Designing a minibinder against the ParE toxin

The target is ParE from Spirochaetaceae, the toxin of the type II toxin-antitoxin system parDE.

Target sequence: MNYGLEIHYAVGDDLENGRLSYEQLRQGLGDELFAEVYSTMTRLQDNPLLFQKRYGEFRIVVTKRFQYKIVYRVEEEKVYVIAVSHPRQHPTAWMERIE

Its site combines an N-terminal stretch, M1 to I7, which includes a strand, with a helical surface formed by residues from Y9 to R19 and F34 to Q45. The 89-residue binder meets it mainly through its second and third helices.

Starting binder: DEEQEKALEEFEELAEEVEELIEEAAELVEEKAKSPEQLKQYKQIVKDSRNILREAQREVKKNGSVGILRLLSYALREAANVLKEIIAQ

Computed backbone of the complex, before any changes:
């Protein structure tokens, strides 16, 4: 891993809302979402510049299976994740989290 | 808030397990590796596992929500599994 990982506090709700939504469809599906999200985050820790900036310094990667959007920026020694969004969330809702 | 308390307990148990596995694997990498390339890989796994553990504990202190605890517990379970493979060689 070439970069550390820092996570905005609101991402916890993003994750739990996603988990609950998918668990309603099938037991265990929420865990599969978490596995995909974490795997994607570790890929960013190895190679965070793969995706172009979209909004200032922030970049977006879309996960393969669940199509979740991981919104992040690259800092000197870490990846900062500000949102983990369901694909039907408003595309700019995470911008309220910018301080 | 019973759900958060259970998730925190699970996280803390995993963190303790990973810490112990890191120490054990670190002592065994030279014995268990079968080539210079594998030794380098094993040392990197131990180093990454230390970083994962430290960062997970730091993030939980900042934000102990159920979602964060579950995500980081998943990260710790993955680290534990990889460390156990080194030890079991």

All structures and outcomes here are computed predictions, and none is measured. Each design is made from the current lead, initially the starting binder, and compared with it. Substitutions are always in the binder.

The first design pairs N63→I with S65→K in the loop between those helices. N63 rests on target Y9 and hydrogen-bonds to its backbone, while S65 grazes target G12. In silico, affinity is on par with the current lead, which stays. I63 loses the hydrogen bond but contacts target I7 and Y9, and K65 lies against target Y9 and G12 and forms a salt bridge with D13. Gains and losses may cancel.

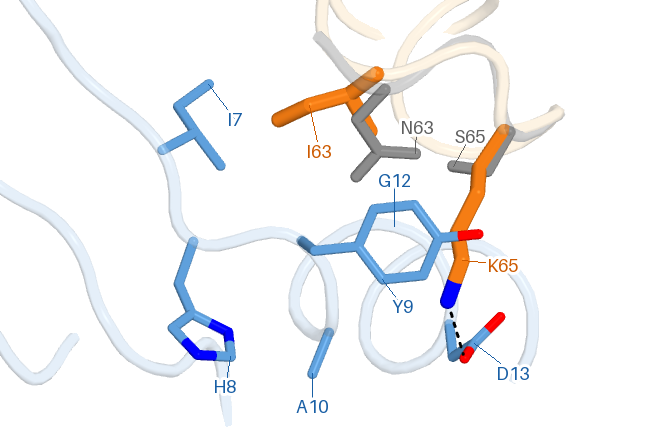
N63→I and S65→K, with old side chains gray, new ones orange, and target residues including I7, Y9 and D13 blue. The close-ups each come from a single predicted structure, whose polar contacts are dashed; only those that persist from model to model count as bonds in the text.

G67→L alters a helix 3 glycine in light contact with target G12, L15, E16 and F34. The binder is now predicted to bind far less readily. No reliable pose emerges, but a likely explanation is that the helix sits too close to the target to admit leucine.

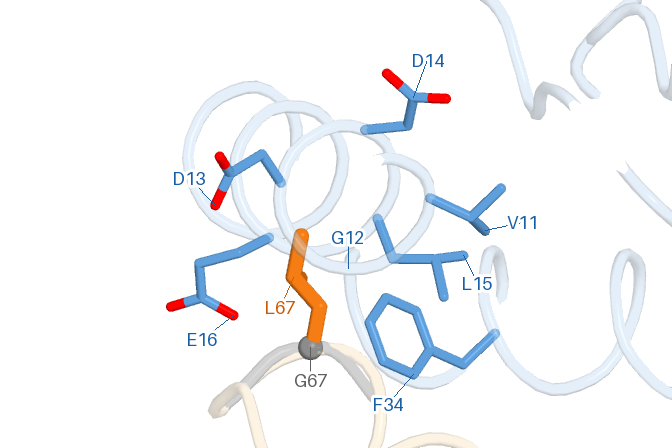
G67→L laid onto the earlier pose, near target G12, L15, E16 and F34.

R70→G removes a helix 3 arginine that forms a salt bridge with target E16 and lies against F34 and the like-charged R19. Modelled binding drops. Glycine only brushes target F34, so the salt bridge and packing probably outweigh any repulsion. Glycine may also loosen the helix.

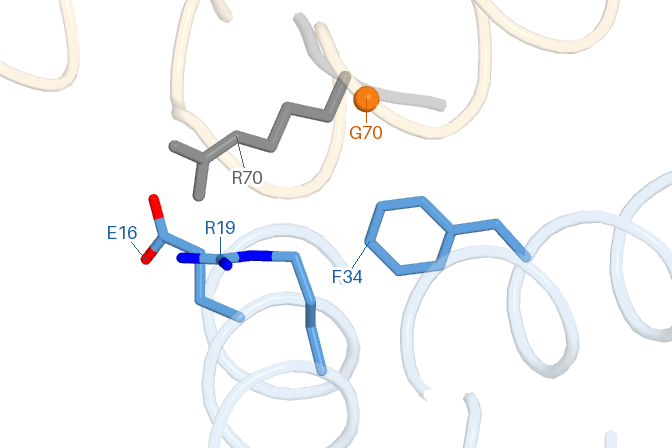
R70→G near target E16, R19 and F34.

N63→Y puts a ring in place of the loop amide bonded to target Y9. The predicted effect is about neutral, and the current lead stays. Tyrosine contacts Y9 without the hydrogen bond, suggesting that packing can stand in for that bond.

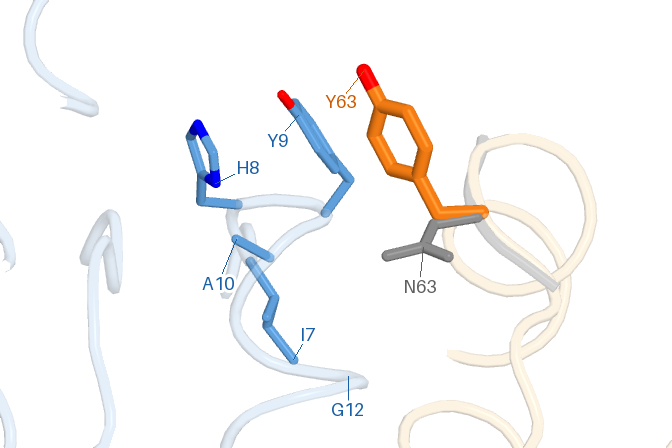
N63→Y near target I7, H8 and Y9.

S65→L replaces the loop serine that skims target G12. Computed affinity declines relative to the current lead. Leucine touches target Y9 and G12, and binder I68 picks up target V11, so the contacts do not explain the decline. Unlike lysine, leucine cannot pair with target D13 and may sit poorly near its charge.

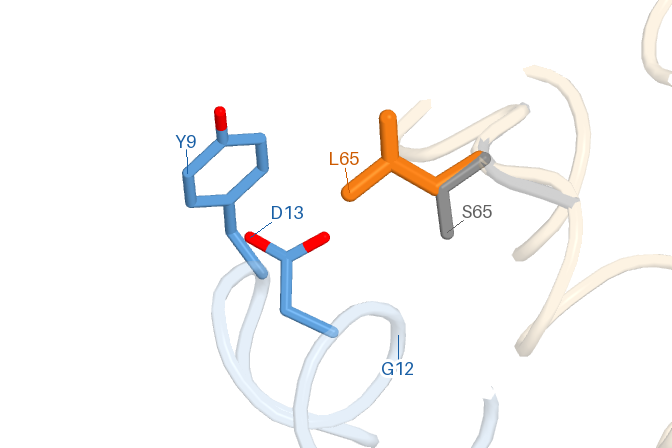
S65→L near target Y9, G12 and D13.

E55→D shortens a helix 2 glutamate that lies on target G4 and hydrogen-bonds to the backbone of L5. The binder is now expected to bind more readily, and this design becomes the current lead. Aspartate keeps the bond and gives up the G4 contact. With fewer rotatable bonds, it probably pays less entropy to hold its place against the strand.

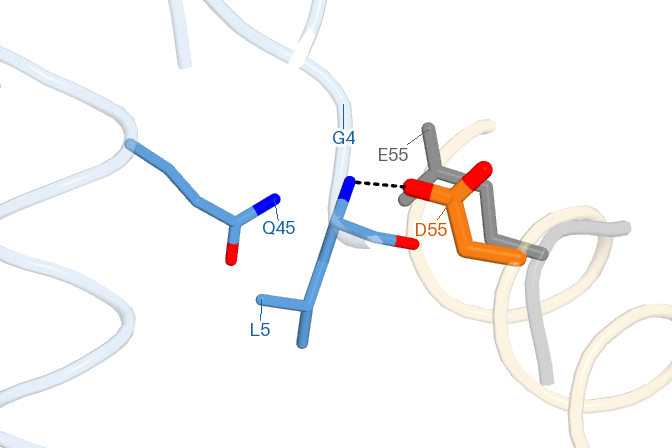
E55→D near target G4, L5 and Q45.

N51→Q lengthens a helix 2 asparagine that has no stable contact with the target. Modelled binding rises, and Q51 joins D55 in the current lead. Glutamine hydrogen-bonds to the backbone of target Y3, its extra methylene apparently bringing the amide within reach.

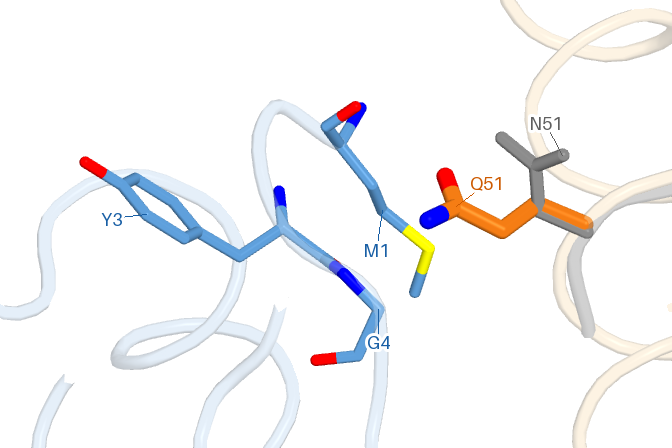
N51→Q near target M1, Y3 and G4.

N63→Q similarly extends the loop asparagine that bonds to target Y9. The predicted effect is unfavorable. Glutamine still touches Y9, but its hydrogen bond moves to the backbone of target I7. Since other designs tolerate losing the Y9 bond, the cost may lie in the new one, perhaps through competition with binder E59, which also bonds to I7.

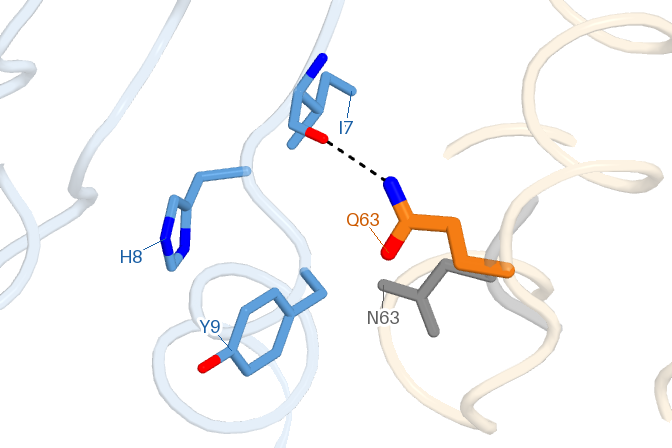
N63→Q near target I7, H8 and Y9.

Y74→A removes a helix 3 ring that rests on target A35 and Y38. In silico, affinity falls far below the current lead. Alanine scarcely reaches target F34 and A35. Elsewhere, binder I68 loses target I7, while binder D55, E59 and L71 gain contacts with target Q45, I7 and V37, respectively. These apparently cannot replace the broad surface that the ring covers.

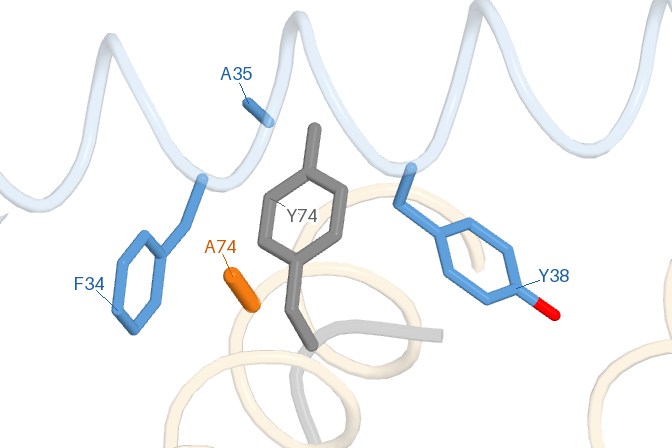
Y74→A near target F34, A35 and Y38.

L71→V shortens the helix 3 leucine nestled among target L15, F34, Y38 and M41. The binder is predicted to bind much less readily. Valine retains only L15, and binder Q51 loses its bond to target Y3, although binder R58 gains one to target L5. Valine is probably too short to fill this hydrophobic pocket.

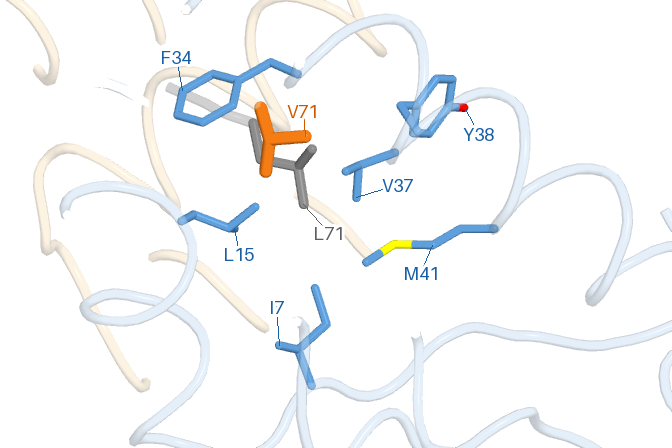
L71→V among target L15, F34, Y38 and M41.

I68→N places an amide where helix 3 presses an isoleucine against target I7 and G12. Modelled binding drops sharply. Asparagine bonds to the G12 backbone, but the packing is gone. Other contacts shift too, including loss of the bond from binder Q51 to target Y3. A hydrogen bond seems a poor exchange for burying nonpolar surface here.

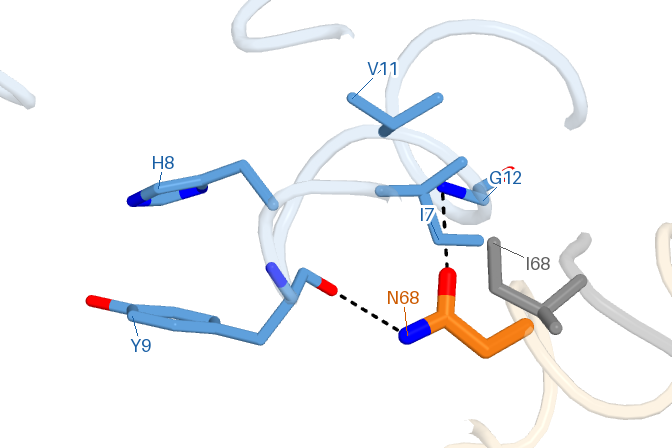
I68→N near target I7, V11 and G12.

Q51→M and E59→Y come together on helix 2. Q51 bonds to the backbone of target Y3, while E59 lies against target E6 and bonds to the backbone of I7. The computed effect is strongly unfavorable. M51 trades its bond for contact with target M1, and Y59 both touches and bonds to target I7. The lost amide, the bulky ring or both could be responsible.

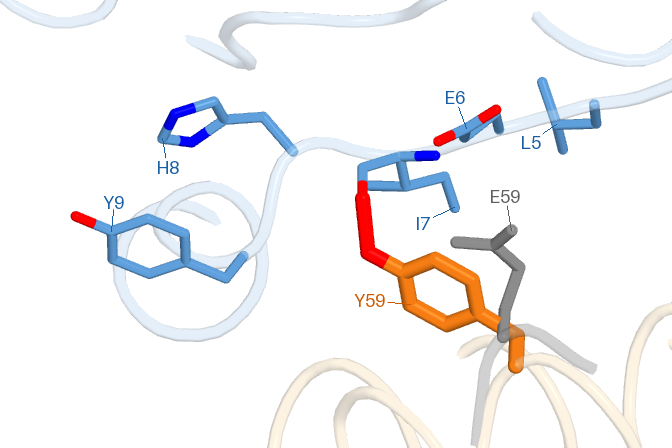
E59→Y near target L5, E6 and I7.

E59→W changes only that glutamate beside target E6 and I7. Predicted affinity declines steeply relative to the current lead. With no dependable pose there are no contacts to interpret, though an indole may be too large to fit against the strand.

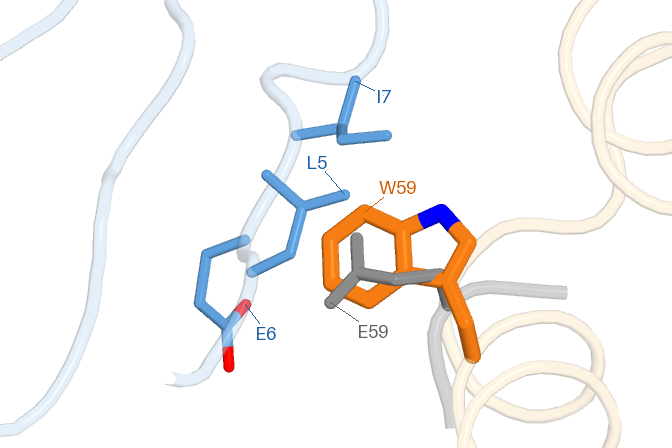
E59→W near target L5, E6 and I7.

E59→Y with K62→F replaces the same glutamate and the helix 2 lysine that forms a salt bridge with target E6. The binder is expected to bind far less readily. Y59 bonds to the backbone of target L5, E6 and I7, but F62 makes no lasting contact. Binder D55 loses its bond to target L5, and binder L71 loses target F34. The missing salt bridge may matter, as may displacement by the ring at 59, but the two cannot be separated.

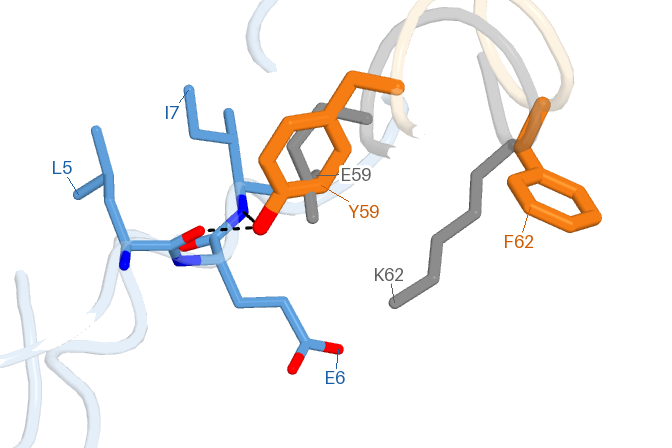
E59→Y and K62→F near target L5, E6 and I7.

I52→V trims a helix 2 isoleucine resting on target M1. Modelled binding holds roughly steady, and the current lead keeps I52. Valine preserves the contact, so the extra carbon probably contributes little.

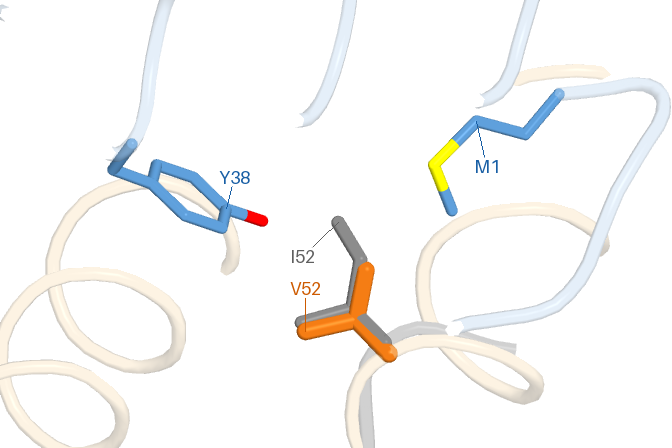
I52→V near target M1 and Y38.

R70→Y and L71→K replace the arginine paired with target E16 and the leucine seated among target L15, F34, Y38 and M41. The predicted effect is strongly unfavorable, and the binder cannot be placed reliably. Burying a charge in that pocket while removing a salt bridge is plausibly costly, though neither substitution is tested alone.

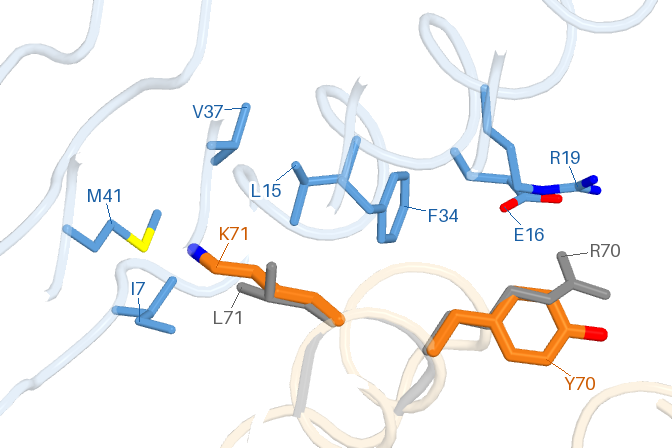
R70→Y and L71→K laid onto the earlier pose, near target L15, E16, F34 and M41.

E3→Q and A75→G change a helix 1 glutamate close to the like-charged target E16 and a helix 3 alanine lying on target Y38. In silico, affinity improves, and this design becomes the current lead. Q3 has no persistent target contact, and G75 only grazes Y38. Relief of repulsion may help, as may extra room for the target's ring, but neither substitution can be credited alone.

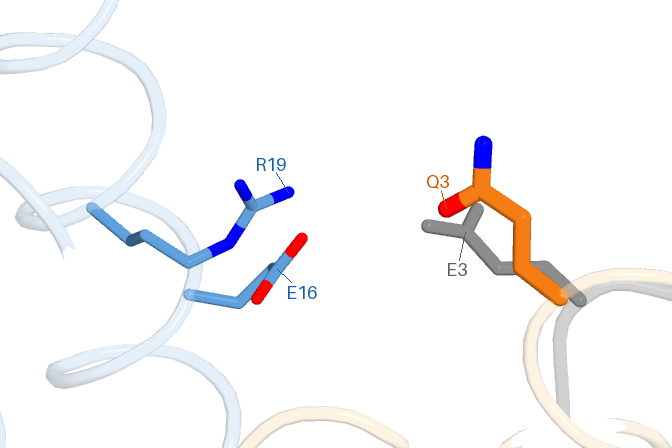
E3→Q near target E16 and R19.

The best design overall carries E3→Q, N51→Q, E55→D and A75→G. It is predicted to bind far better than the starting binder, with a confidently modelled interface.

Final binder: DEQQEKALEEFEELAEEVEELIEEAAELVEEKAKSPEQLKQYKQIVKDSRQILRDAQREVKKNGSVGILRLLSYGLREAANVLKEIIAQ

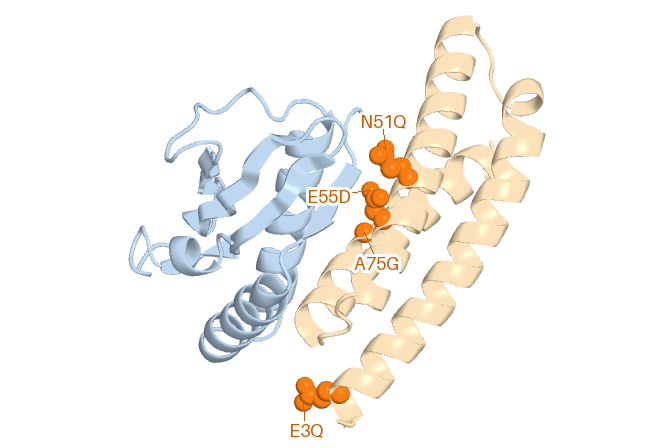
The final complex, with the target pale blue, the binder pale orange and side chains that differ from the start as orange spheres.

The predictions favor a binder that offers this target two kinds of chemistry. On helix 3, they favor nonpolar I68 against target I7 and G12, a full-length leucine at 71 in the hydrophobic pocket, and aromatic Y74 over target A35 and Y38. Binder R70 supplies a positive charge for target E16, and position 67 appears to need to stay small.

On helix 2, they favor polar side chains of suitable length to meet the target's backbone, with binder Q51, D55 and E59 bonding to target Y3, L5 and I7. Binder K62 pairs with target E6, while binder D48 and I52 hold target M1. Valine is tolerated at 52, as is tyrosine at loop position 63, and Q3 and G75 are favored as a pair.

The predictions argue against shrinking the hydrophobic anchors or making them polar, against aromatic rings at binder position 59, and against glutamine at 63 or leucine at 65 or 67.